Fitting a nanobody to a helix and its neighbouring strands on a GIY-YIG domain

This site posed a problem of mixed chemistry. Leucines and alanines on a helix offered nonpolar surface, as did aromatic residues on the nearby strands, but arginine, lysine, glutamate and asparagine lay among them. A binder had to cover the greasy parts without stranding polar groups away from water.

The target was a bacterial GIY-YIG domain-containing protein: MKYVYILESLDGAHFYVGITDDLRARLAKHNAGEVPHTSKYKPWKLRTYVAFSDERLAIAFERYLKSGSGRAFAKKHL

The starting design was a nanobody, numbered sequentially along its chain: EVQLVESGGGLVQAGGSLRLSCVASGIGANVDFMAWYRQPPGNERDWVATILDDKIYYADSVKGRFTVSRDNAKNTLYLQMNSLEPEDTATYYCWDPWNNIWGQGTLVTVSS

All structures and outcomes here were computed, so they describe predicted binding and were not measured.

At the start, the binder's CDR1 and CDR2 faced the target helix around R24 and A28, while CDR3 reached from that helix to the strand residues W44 to L46 and Y49. Each candidate was compared with the working design, the best one up to that point.

Candidate 1 changed F to Y at position 33 and L to V at position 52, and predicted binding was reduced. F33 in CDR1 had rested against target R24, L27 and A28, and L52 in CDR2 against R24 and A25. The variant could not be placed reliably, so either the added hydroxyl or the shorter side chain might have been responsible.

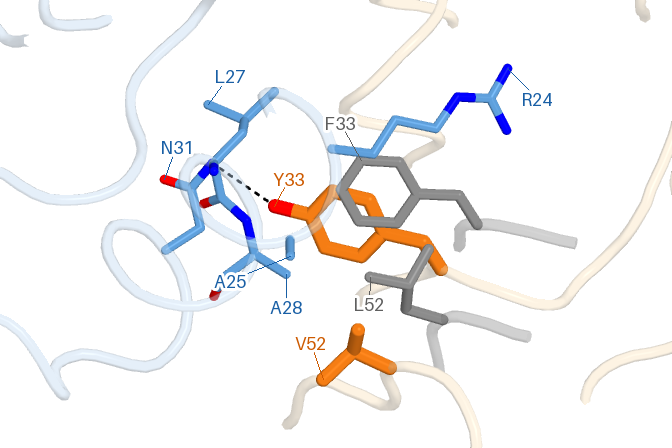
F to Y at position 33 and L to V at position 52, with old side chains in gray, new ones in orange and target R24, A25, L27 and A28 in blue. In every panel, a dashed line is a polar contact in that particular model; some don't hold up in repeat predictions, and the text doesn't count them.

Candidate 2 changed P to A at position 97 and N to D at position 99, both in CDR3. The modelled interaction got weaker. P97 had touched target L27, whereas N99 had no lasting partner. No dependable complex emerged, though alanine might have covered the leucine less well.

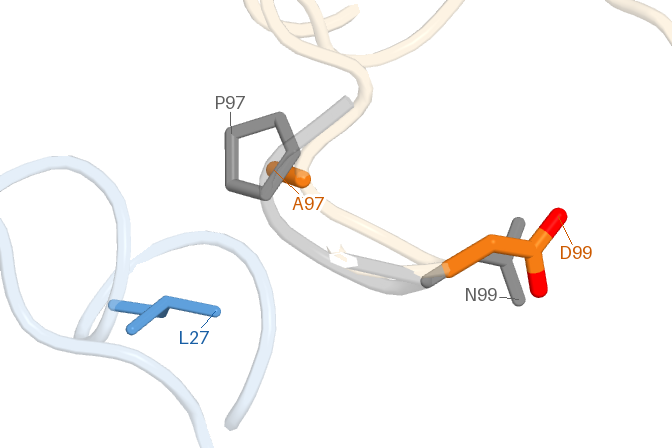
P to A at position 97 and N to D at position 99, laid onto the earlier pose beside target L27.

Candidate 3 paired F to Y at position 33 with T to S at position 50, and predicted affinity was lower. T50 in CDR2 had only grazed target A28. The binding mode was again uncertain, and the recurrence of tyrosine suggested, without proving, that a hydroxyl fitted poorly near target L27 and A28.

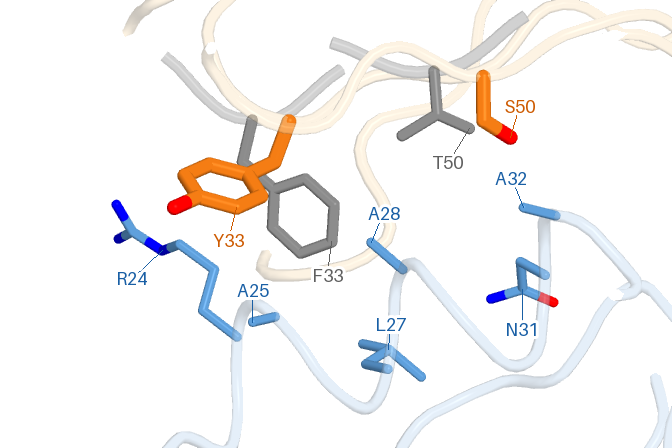
F to Y at position 33 and T to S at position 50, near target R24, L27 and A28.

In candidate 4, F to Q at position 33 with N to W at position 100 was predicted to be damaging. Glutamine put a polar amide where a ring had met the helix, and tryptophan added bulk where N100 in CDR3 had met target K45. Without a trustworthy structure, neither could be singled out.

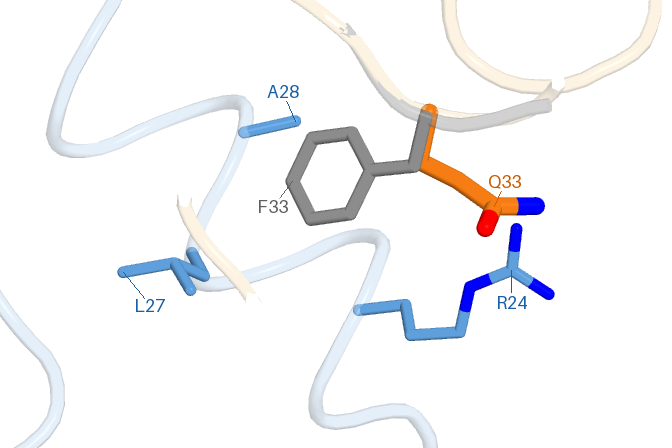
F to Q at position 33, laid onto the earlier pose by target R24, L27 and A28.

Candidate 5 changed Y to W at position 57 and P to I at position 97, and predicted binding was improved. Y57 in CDR2 had leaned on target E34. W57 hydrogen-bonded to that glutamate and also covered A28 and A32, whose small side chains leave room for a broad ring. I97 kept the contact with target L27. Either change could have helped, and both entered the working design.

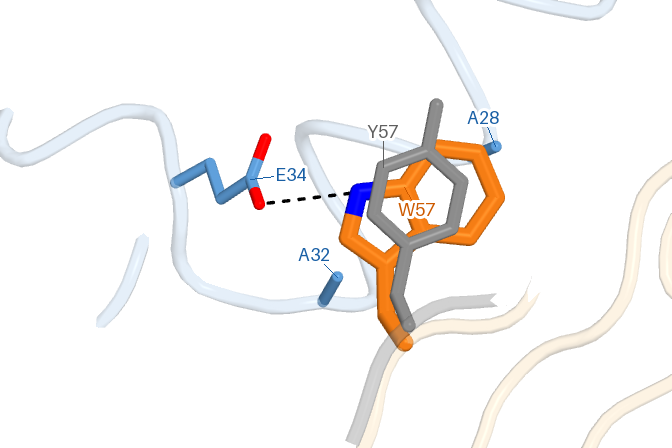
Y to W at position 57, beside target A28, A32 and E34.

Candidate 6 combined F to Y at position 33 with I to D at position 97, and the modelled interaction got much weaker. Both original residues had touched target L27. No convincing pose was found, but a carboxylate beside a leucine would plausibly lose water without gaining a partner.

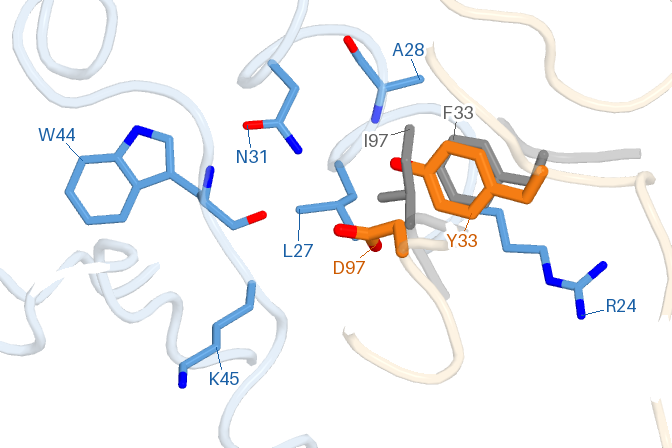
F to Y at position 33 and I to D at position 97, around target R24, L27 and A28.

Candidate 7 changed L to R at position 52 and D to L at position 53, and predicted affinity was far lower. In the working design, L52 lay against target R24, A25 and A28, and D53 formed a salt bridge with R24. The variant's position was unresolved, but removing an acid and adding a base probably made CDR2 less hospitable to that arginine.

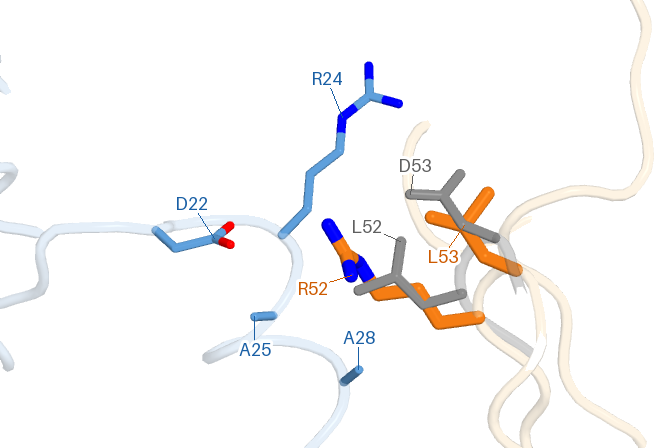
L to R at position 52 and D to L at position 53, near target D22, R24, A25 and A28.

With W to Y at position 98 and N to S at position 100, candidate 8 had sharply reduced predicted binding. W98 in CDR3 had spanned target L23, R24, L46 and Y49, linking helix and strands, while N100 had met K45. The smaller replacements might have left that surface underfilled, although no reliable structure showed this.

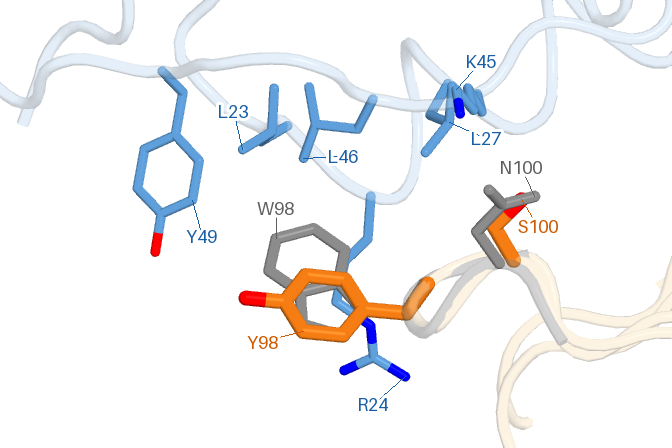
W to Y at position 98 and N to S at position 100, near target L23, R24, K45, L46 and Y49.

Candidate 9 changed F to W at position 33 and W to I at position 95, which was predicted to be severely damaging. W95 in CDR3 had lain against target N31, P43 and W44. Isoleucine lacked its flat face, and the larger ring at 33 might have crowded the helix. Neither idea could be checked, since docking was uncertain.

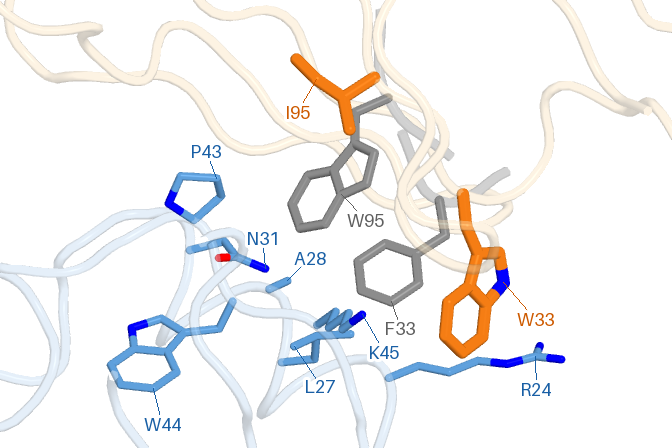
F to W at position 33 and W to I at position 95, near target R24, L27, N31, P43 and W44.

Candidate 10 changed W to D at position 57 and W to Y at position 95, and predicted affinity fell steeply. Aspartate replaced the ring over target A28 and A32 with a charge that could repel E34. Tyrosine offered less surface to target P43 and W44. The variant found no settled placement.

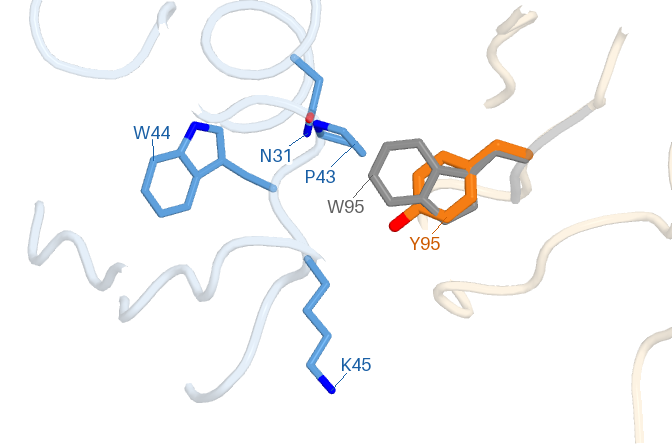
W to Y at position 95, laid onto the earlier pose by target N31, P43 and W44.

In candidate 11, D to L at position 53 joined W to Y at position 95, and the modelled interaction was much weaker. Leucine could not form the salt bridge with target R24, and no credible pose remained. Losing W95 had repeatedly accompanied predicted losses, though always alongside another change.

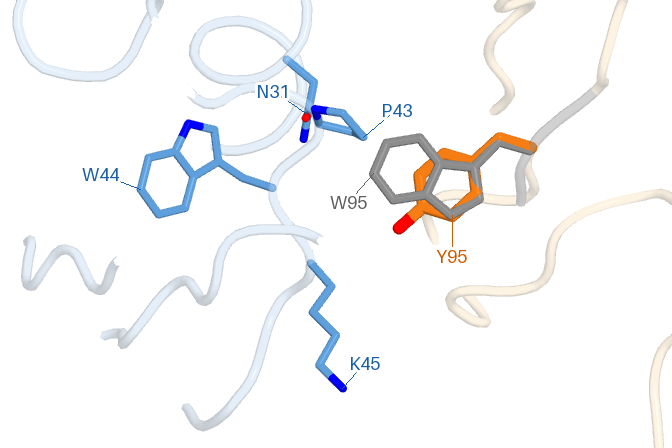
W to Y at position 95, superimposed on the earlier pose near target N31, P43, W44 and K45.

Candidate 12 changed F to W at position 33 and L to V at position 52, greatly reducing predicted binding. Both original residues had touched target R24 and A28. Enlarging one while shortening the other might have spoiled the fit along the helix, but the complex was too uncertain to tell.

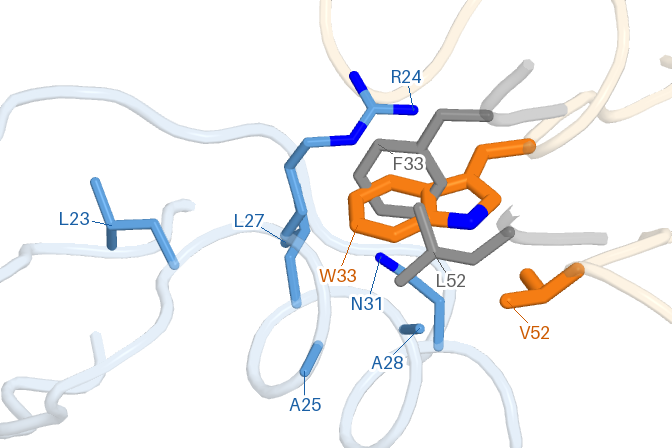
F to W at position 33 and L to V at position 52, beside target R24, A25, L27 and A28.

Candidate 13 changed F to M at position 33 and N to D at position 99, and predicted affinity was far higher. M33 kept target R24 and L27 but released A28, while D99, like N99, had no steady partner. Binder T50 now met target N31 and A32 and hydrogen-bonded to the N31 backbone, although W57 lost its hydrogen bond to E34. A flexible, nonpolar methionine may have let the helix settle closer, but an indirect effect of D99 could not be excluded. Both changes were carried forward.

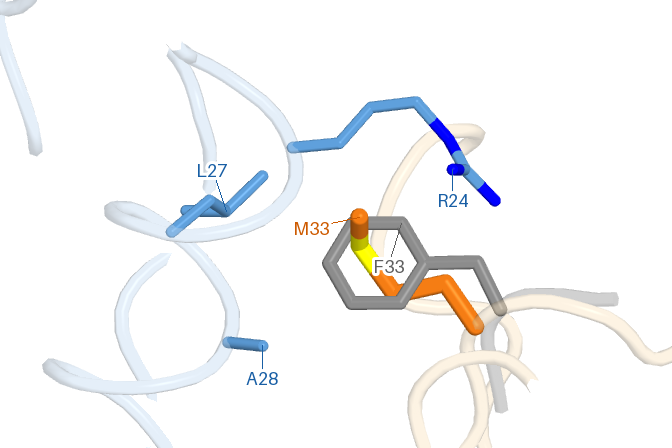
F to M at position 33, against target R24, L27 and A28.

In candidate 14, T to S at position 50 with L to V at position 52 was predicted to be very damaging. S50 held none of threonine's contacts with target A28, N31 and A32, and V52 reached only A28, giving up R24 and A25. Binder W47 also lost a hydrogen bond to the N31 backbone, while W102 picked up target L10. Since serine retained a hydroxyl, threonine's methyl group may have helped seat that position.

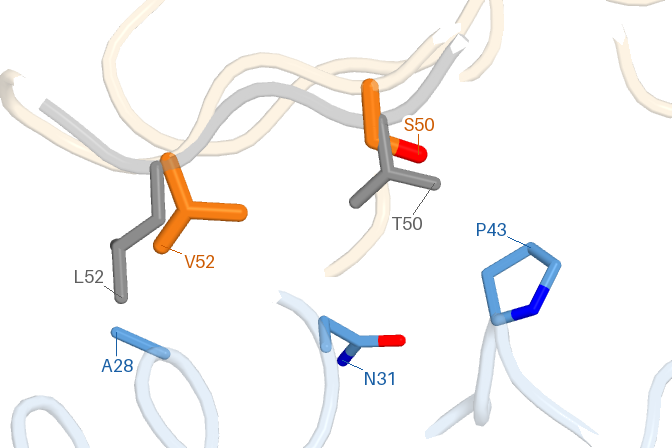
T to S at position 50 and L to V at position 52, with the old binder laid onto the new pose near target A28, N31 and P43.

Candidate 15 changed W to Y at position 95 and W to Q at position 98, and the modelled interaction weakened greatly. W95 had covered target N31, P43 and W44, and W98 had covered L23, R24, L27, L46 and Y49. The variant could not be positioned with confidence, consistent with a need for large rings in CDR3.

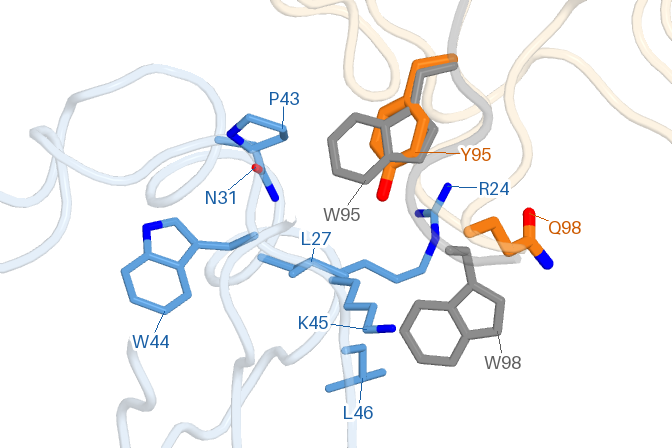
W to Y at position 95 and W to Q at position 98, laid onto the earlier pose near target L27, P43, W44 and L46.

Candidate 16 changed T to G at position 50 and D to N at position 53, and predicted binding was heavily reduced. Neither new residue held the target, so the hydrogen bond from 50 to the N31 backbone and the salt bridge to R24 both disappeared. Binder I97 also left N31. Binder W57 regained its hydrogen bond to E34, M33 reached A28 and W102 reached L10, apparently without compensating.

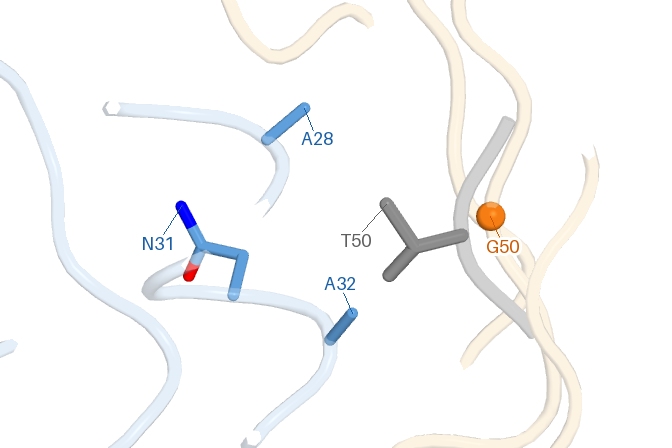
T to G at position 50, beside target A28, N31 and A32.

For candidate 17, with T to R at position 50 and N to A at position 100, predicted affinity was much lower. Arginine was probably too long for threonine's place against target A28, N31 and A32, and alanine offered less to K45. No reliable pose separated the two effects.

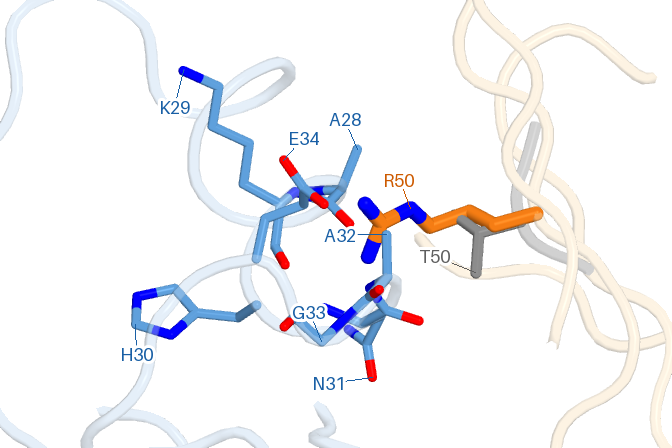
T to R at position 50, laid onto the earlier pose near target A28, N31 and A32.

Candidate 18 changed D to S at position 32 and L to F at position 52, leaving predicted binding essentially unchanged. D32 in CDR1 had brushed target R24, and S32 made no lasting contact. F52 covered R24, A25 and A28 as leucine had. Binder M33 gained A28, W57 lost it, and the D53 salt bridge vanished, suggesting that this bridge was not indispensable. The working design was kept.

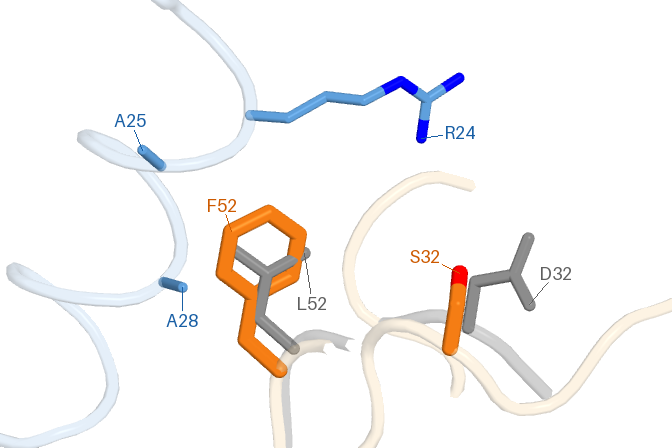
D to S at position 32 and L to F at position 52, near target R24, A25 and A28.

The best design was candidate 13, carrying M33, W57, I97 and D99. Its interface was modelled with confidence, and its predicted affinity was far higher than that of the start.

Its sequence was: EVQLVESGGGLVQAGGSLRLSCVASGIGANVDMMAWYRQPPGNERDWVATILDDKIWYADSVKGRFTVSRDNAKNTLYLQMNSLEPEDTATYYCWDIWDNIWGQGTLVTVSS

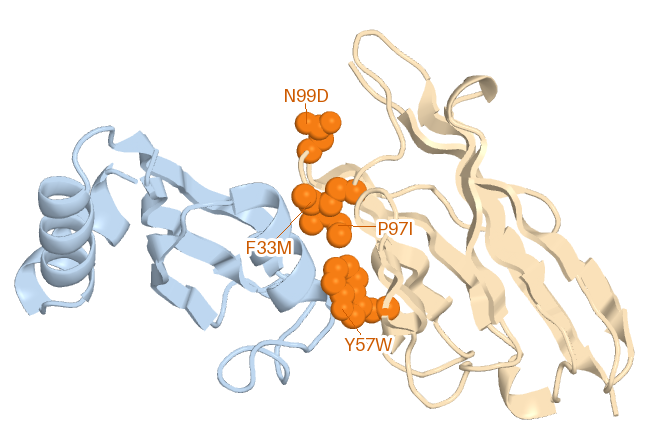
The final complex, with the target pale blue, the binder pale orange and side chains that differ from the start as orange spheres.

The predictions favored broad nonpolar coverage with a few well-placed polar groups, although paired changes left each individual preference an inference. Along the target helix, they favored flexible methionine at binder position 33, leucine or phenylalanine at 52, tryptophan at 57 and isoleucine at 97. Threonine at 50 suited the close approach to target N31, and aspartate at 53 complemented R24, even if its salt bridge could lapse. Tryptophans at 95 and 98 carried the interface onto the strands, supported by N100 against target K45 and by framework residues Y37, W47 and W102 around target K42 and P43.

The modelled results argued against shrinking those tryptophans, replacing T50, shortening position 52, or putting tyrosine, tryptophan or glutamine at 33. They also disfavored a positive charge facing target R24 and acids beside target L27 or E34.